# Mutational analysis of a nanobody against a DUF1652 domain-containing protein

Target, a DUF1652 domain-containing protein from Pseudomonadaceae: MNPPSCHDVAELLHRSYPLFDFTCDRQEDGRYLISLQSRYTSTPRTNVIGIHGNELRTDRQVRDLGMELICGLM

Starting nanobody (VHH): QVQLQESGGGLVQAGDSLRLSCTTSGSIEIPFAMGWFRQAPGEEREFGASILLGGRTDYADSVKGRFTISRDNAKNTVYLQMNSLKAEDTAVYYCAAGRSGLGRDSGEYDYWGQGTQVTVSS

Structure prediction before any mutation:
């Protein structure tokens, strides 16, 4: 099974949460680093590591992860 | 590189409370998932509790209702509040990080602390 594409993950997150800017990078250990920042506030960018590809297999999973990440900022 | 350091262990009596802390250093990155495991002498390391970035938690049945995991993402710190301690809670407690989801298997965590001893006398 192919690992989730970082491009597709980041694109879906941007479409789903347009008030946030996301990046997605696959690390050497096969886990994902996803970073995010609000587009319209001066809050710092948050880098989140250790995300397993199993959380990123479906569009629903990616959107659910996005909400978890946003909630972690608060 | 991510480093985890536990603190707050000690010797207490049954029924007492303790609060463990685990601080992540060596990186500005925040682990998506954090957990606490414990290991009693002669036993295998066992799952205690886990918490995700957004606050979702999971607990082993043996500690549910007595232990509370929480995290402060701004301080990159996770806590384990242990209430109503019992002699069987005596163990070295390890902080773990790097697993997404609420994984109970120790093999699914990449970063580990050195451990802090908790001893509960009866």
């Amino acid at each position: 099974m192919n690992p989730p594409s970082c491009h597709d993950v980041a694109e879906l997150l941007h479409r789903s949460y347009p008030l946030f800017d996301f990046t997605c990078d696959r690390q050497e250990d096969g886990r994902y680093l996803i970073s995010l920042q609000s587009r319209y506030t001066s809050t710092p960018r948050t880098n989140v590591i250790g995300i397993h590809g199993n959380e990123l297999r479906t569009d629903r999973q990616v959107r659910d992860l996005g909400m978890e990440l946003i909630c972690g900022l608060m | 590189q991510v480093q985890l350091q536990e603190s707050g262990g000690g010797l207490v009596q049954a029924g007492d409370s303790l609060r463990l802390s685990c601080t992540t250093s060596g990186s500005i990155e925040i682990p998506f998932a954090m957990g606490w495991f414990r290991q009693a002498p002669g036993e295998e390391r066992e799952f205690g509790a886990s918490i995700l970035l957004g606050g979702r938690t999971d607990y082993a049945d043996s500690v549910k209702g007595r232990f509370t995991i929480s995290r402060d993402n701004a301080k990159n710190t996770v806590y384990l509040q242990m209430n109503s301690l019992k002699a069987e809670d005596t163990a070295v407690y390890y902080c773990a990080a790097g697993r997404s989801g609420l994984g109970r298997d120790s093999g699914e965590y990449d970063y580990w602390g050195q451990g802090t001893q908790v001893t509960v006398s009866s």

The site combines a target strand, T46 to I51, with a helical face bearing L65, E68, L69 and G72. Target R31 and H52 form a polar edge. In the starting design, CDR1 makes backbone hydrogen bonds with the strand, CDR2 lies against the helix, and CDR3 meets the polar edge.

All structures and outcomes here are computed, and none has been tested in the laboratory. Residues are numbered sequentially along each chain, without an antibody numbering scheme. Each mutant is built from and compared with the current lead, initially the starting design.

## P31Y+F32Y

With P31Y+F32Y in CDR1, predicted affinity decreases sharply. In the lead, binder P31 only grazes target I49, while binder F32 sits among target V48, I51, L65, E68 and L69 and shares a backbone hydrogen bond with I49. The mutant cannot be placed reliably. Burying a hydroxyl in this mostly nonpolar pocket may be costly, but losing the rigid proline could also contribute.

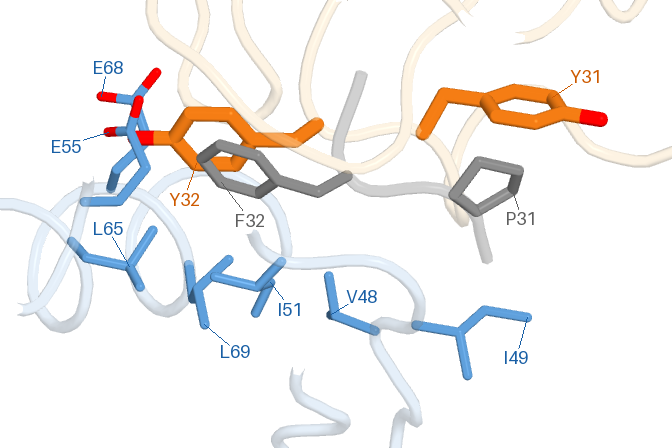
P31Y+F32Y near target V48, I49, I51, L65, E68 and L69, with old side chains in gray, new ones in orange and target residues in blue. Throughout, dashed lines are the polar contacts of just the one model drawn; the discussion ignores those that don't recur across predictions.

## S100R

S100R in CDR3 is far inferior by the score. The serine rests against target I51 and H52 and hydrogen-bonds to the H52 backbone, whereas the mutant's binding mode is uncertain. Arginine is probably too long to reproduce this close polar contact.

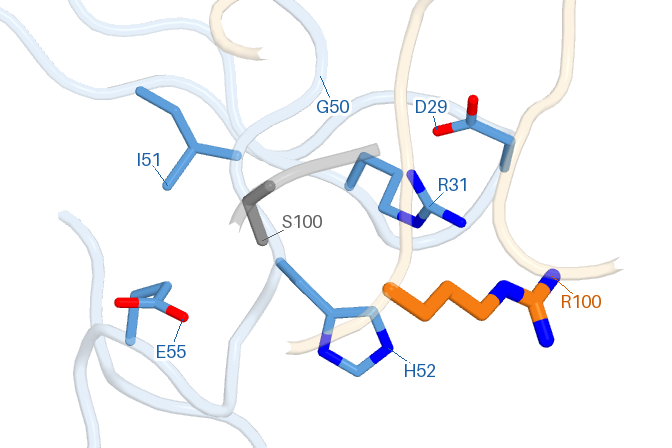
S100R overlaid on the lead's pose, near target R31, I51, H52 and E55.

## G54V+D110Y

Predicted affinity decreases for G54V+D110Y. In the lead, the backbone of G54 in CDR2 hydrogen-bonds to target E68, and D110 in CDR3 forms a salt bridge with target R31. No dependable complex emerges for the mutant. Valine may strain a backbone shape suited to glycine, and tyrosine lacks the charge for the bridge, but the two effects cannot be separated.

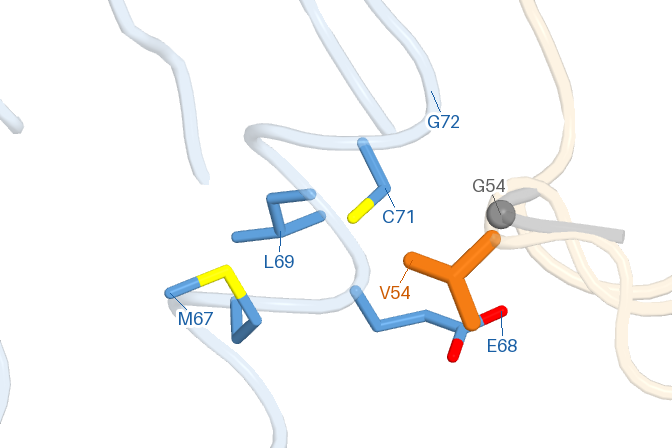
G54V superimposed on the lead's pose, beside target E68, C71 and G72.

## L52W+G101K

The L52W+G101K mutant is markedly inferior by the score. L52 in CDR2 originally leans on target E68, and G101 in CDR3 just reaches target E55. Both replacements add considerable bulk, so crowding is plausible, although the mutant's placement is too uncertain to show it.

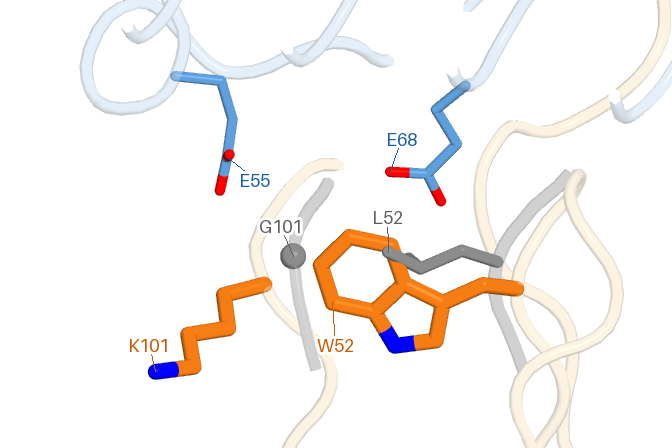
L52W+G101K with target E55 and E68.

## L52P+G54P

L52P+G54P brings a large decrease in predicted affinity. Both original residues engage target E68, L52 by packing and G54 through its backbone, and the mutant has no well-defined docking. Proline restricts the backbone and lacks an amide hydrogen, so either mutation could disrupt the fit of CDR2 to the helix.

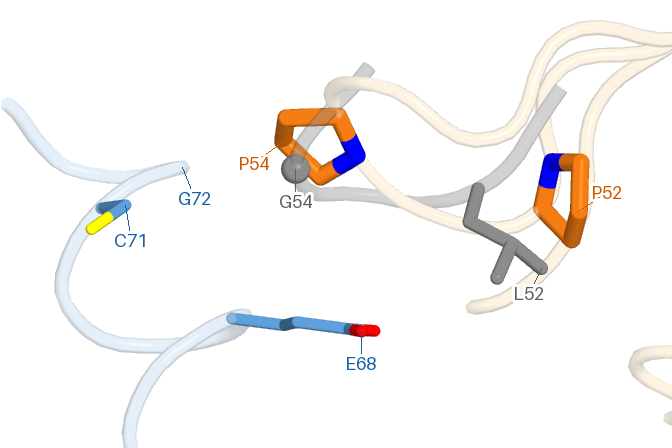
L52P+G54P beside target E68, C71 and G72.

## R56K

R56K in CDR2 leaves predicted affinity essentially unchanged and is not adopted. Lysine lies against target E68 just as arginine does. Either long, positive side chain appears to suit this acidic neighbor.

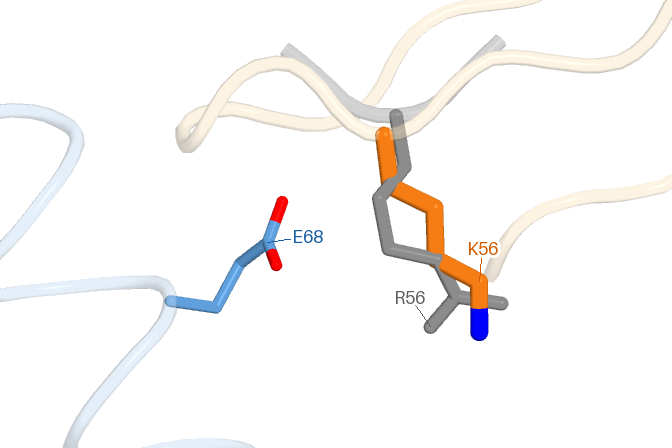
R56K next to target E68.

## R56Y

R56Y is far inferior by the score. The arginine contacts target E68, but the tyrosine mutant yields no trustworthy arrangement. Since lysine is tolerated, the position seems to need positive charge, flexibility or both, and an aromatic ring offers neither.

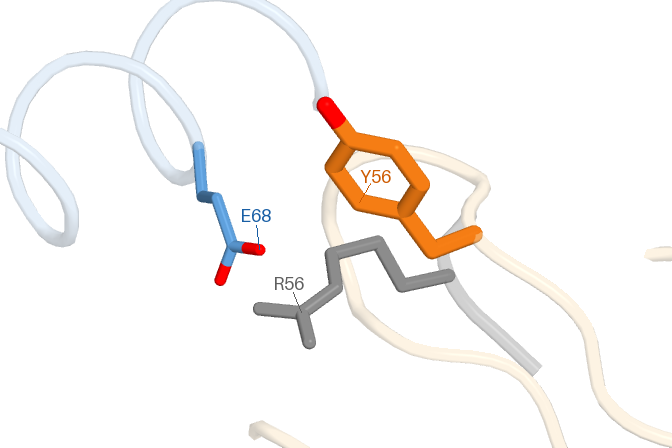
R56Y next to target E68.

## E108R+D110K

Predicted affinity decreases steeply with E108R+D110K in CDR3. Binder E108 has no persistent target partner in the lead, while binder D110 pairs with target R31. The mutant's contacts cannot be assigned with confidence. Replacing that salt bridge with repulsion is a likely cause, though neither charge reversal is isolated here.

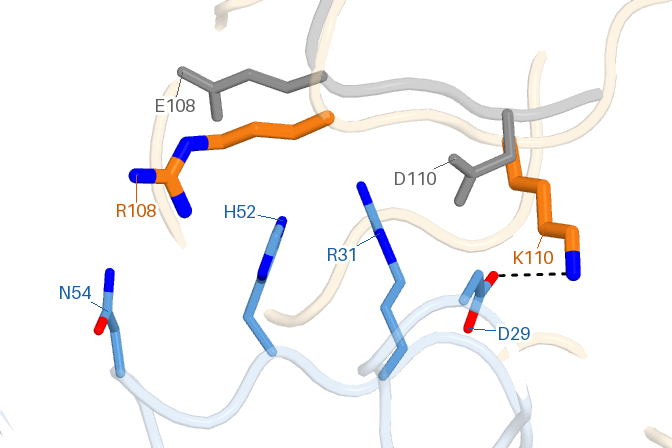
E108R+D110K with target D29, R31, H52 and N54.

## L52F

L52F is inferior by the score. Leucine's packing against target E68 gives way to glancing contacts with E55 and E68. Binder F32 gains a contact and binder R56 a salt bridge with target E55, but binder L53 loses its contact with target G72. The larger ring may shift CDR2 on the helix at a cost that the new interactions do not repay.

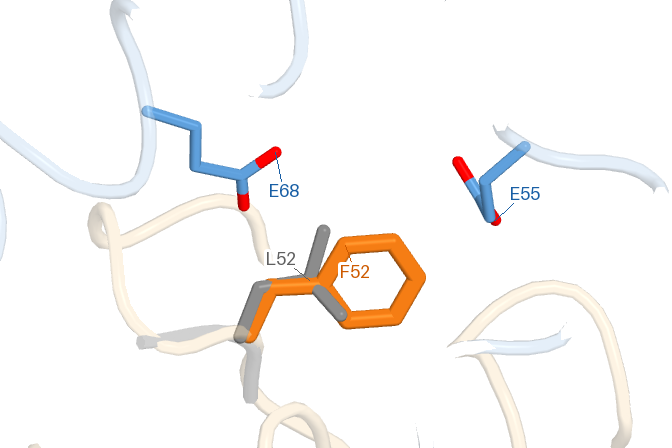
L52F near target E55 and E68.

## L53F

With L53F in CDR2, predicted affinity increases greatly, and the mutant becomes the current lead. Phenylalanine keeps leucine's contacts with target V48, L69 and G72 and extends to T46 and L73. Binder E29 also gains a contact with target N47. The ring appears to fill the largely hydrophobic space between strand and helix more completely.

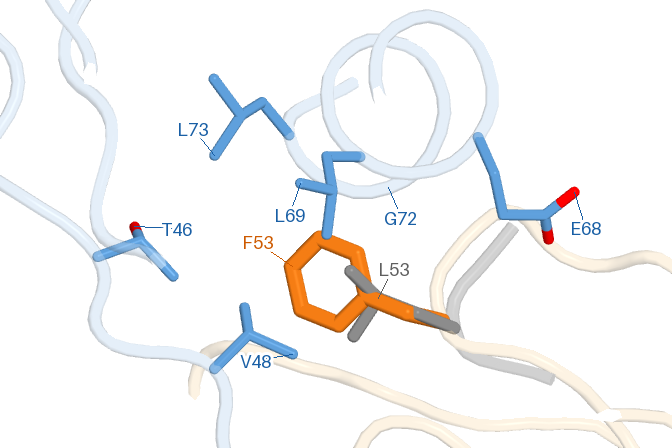
L53F among target T46, V48, L69, G72 and L73.

## I30P+L52M

I30P+L52M is far inferior by the score to the L53F lead. I30 in CDR1 makes backbone hydrogen bonds with target N47 and I49, and proline keeps only the I49 pairing. Methionine preserves leucine's contact with target E68. Elsewhere, binder E29 gains a hydrogen bond to target N47 but leaves L33, and binder F53 loses target T46. Proline's missing amide hydrogen probably weakens the strand pairing, although a cost from methionine cannot be excluded.

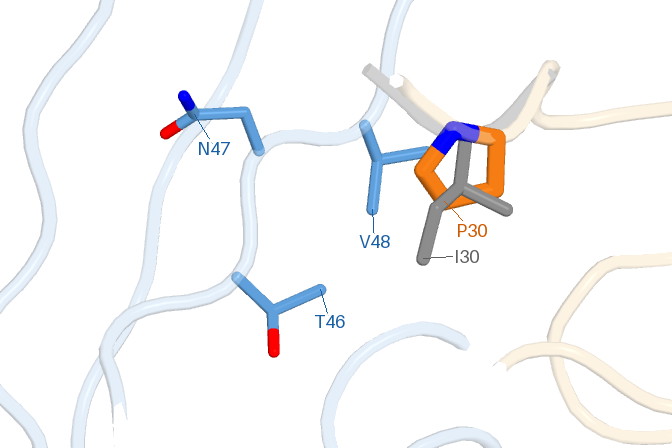
I30P alongside target T46, N47 and V48.

## E29Q+I30T

Predicted affinity decreases with E29Q+I30T in CDR1. Glutamine retains the contacts with target N47 and I49 but loses L33, while threonine keeps the backbone bonds to N47 and I49. Intact strand pairing thus does not ensure an equal result, and the contacts do not establish which mutation is responsible.

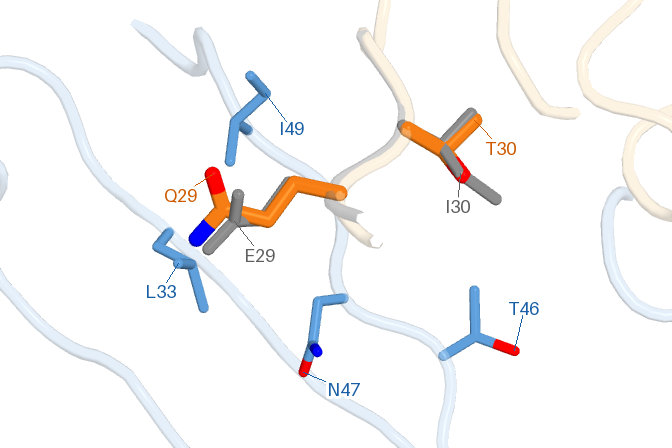
E29Q+I30T with target L33, T46, N47 and I49.

## R99S

R99S in CDR3 is superior by the score and joins L53F in the current lead. Arginine makes only marginal contact with target R31 and G50 at this stage. Serine brushes those residues and H52, while binder S100 loses its packing against target I51. The gain may come from removing a bulky positive side chain near target R31, a like-charge pairing seen in the starting design.

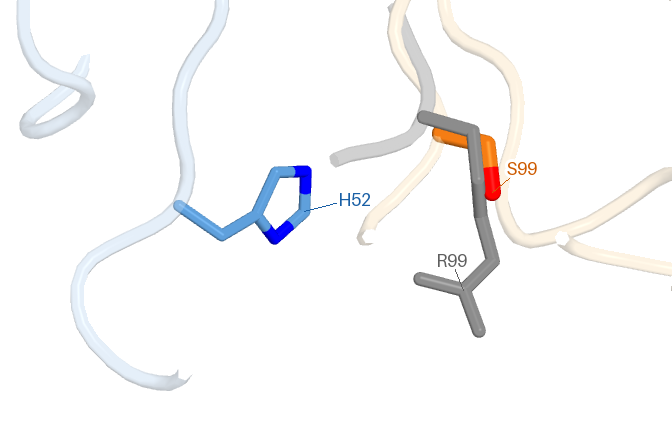
R99S near target H52.

## E29F

E29F is about level with the current lead by the score and is not carried forward. Phenylalanine touches target L33, N47 and I49, as glutamate does. This suggests that the position does not depend on a negative charge and gains little from a ring.

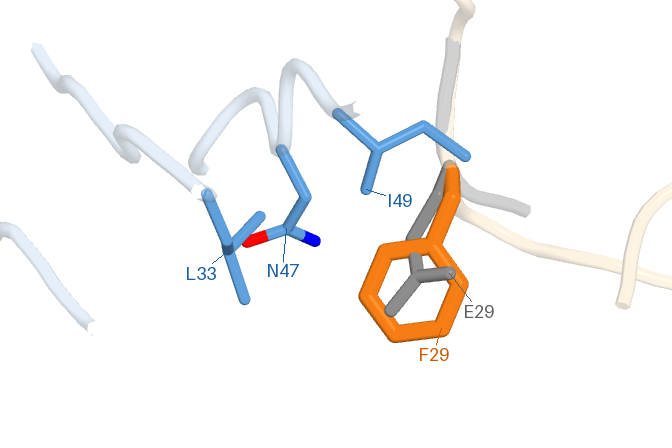
E29F with target L33, N47 and I49.

## S99F

With S99F, predicted affinity decreases. Faint contacts with target R31 and G50 persist, and the one with H52 disappears. Serine outperforms both arginine and phenylalanine, so small size or neutral polarity probably matters beyond simply removing the charge.

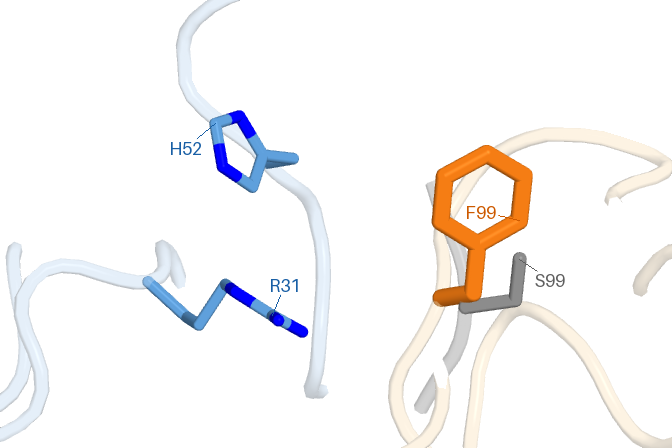
S99F near target R31 and H52.

## E108K

E108K makes no appreciable difference to predicted affinity, and the lead keeps E108. Both glutamate and lysine merely skim target R31. This tolerance points to D110K as the more costly part of E108R+D110K, although that mutant uses arginine and an earlier lead.

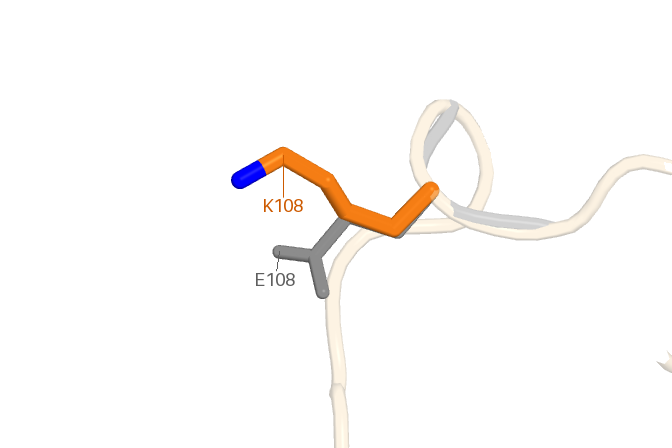
E108K, with no target residue near enough to be drawn.

## I28Y+Y111K

I28Y+Y111K is superior by the score and becomes the current lead. In CDR1, Y28 only grazes target N47, as isoleucine does. In CDR3, the slight contact of Y111 with target D29 gives way to a lysine with no consistent partner. These contacts do not explain the gain, and neither mutation can be credited alone.

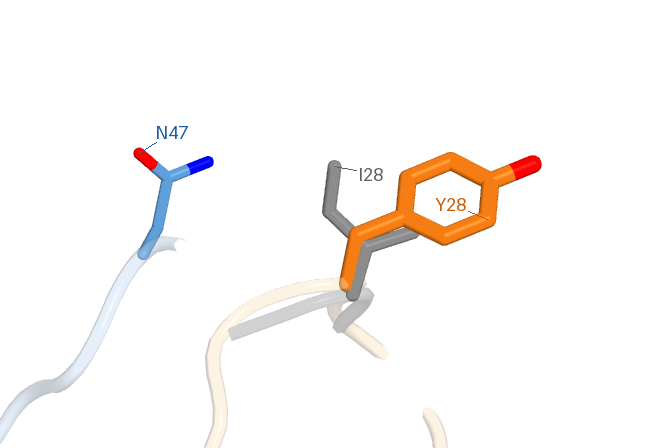
I28Y near target N47.

## I28Y+L53F+R99S+Y111K and the preferences of the site

The best design overall carries I28Y+L53F+R99S+Y111K. It is far superior to the starting design by the score, and its interface is predicted with confidence.

Final sequence: QVQLQESGGGLVQAGDSLRLSCTTSGSYEIPFAMGWFRQAPGEEREFGASILFGGRTDYADSVKGRFTISRDNAKNTVYLQMNSLKAEDTAVYYCAAGSSGLGRDSGEYDKWGQGTQVTVSS

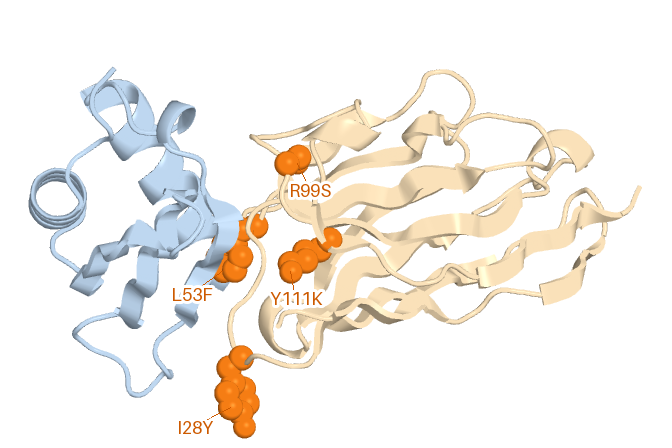
The final complex, with the target in pale blue, the binder in pale orange and side chains that differ from the start as orange spheres.

The predictions favor a hydrophobic center between the target's strand and helix. Binder F32 occupies the pocket around target V48, I51, L65 and L69, and binder F53, the source of the largest gain, covers target T46, V48, L69 and G72. Beside them, binder I30 pairs its backbone with target N47 and I49, while position 29 accepts glutamate or phenylalanine.

Around target E68, the favored binder residues are leucine at 52, glycine at 54 and arginine or lysine at 56. The backbones of binder G54 and G55 hydrogen-bond to that glutamate, and framework N73 bonds to the backbone of target G72. At the polar edge, the predictions favor small serines at binder positions 99 and 100, backbone hydrogen bonds from binder G98 to target R31 and H52, and an acidic binder D110 to pair with R31.

The single changes to avoid in the binder are aromatic rings at 52, 56 or 99 and arginine at 100. Proline at 30, 52 or 54, tyrosine at 31 or 32, and loss of the acid at 110 also appear unfavorable, though that evidence comes only from paired mutations.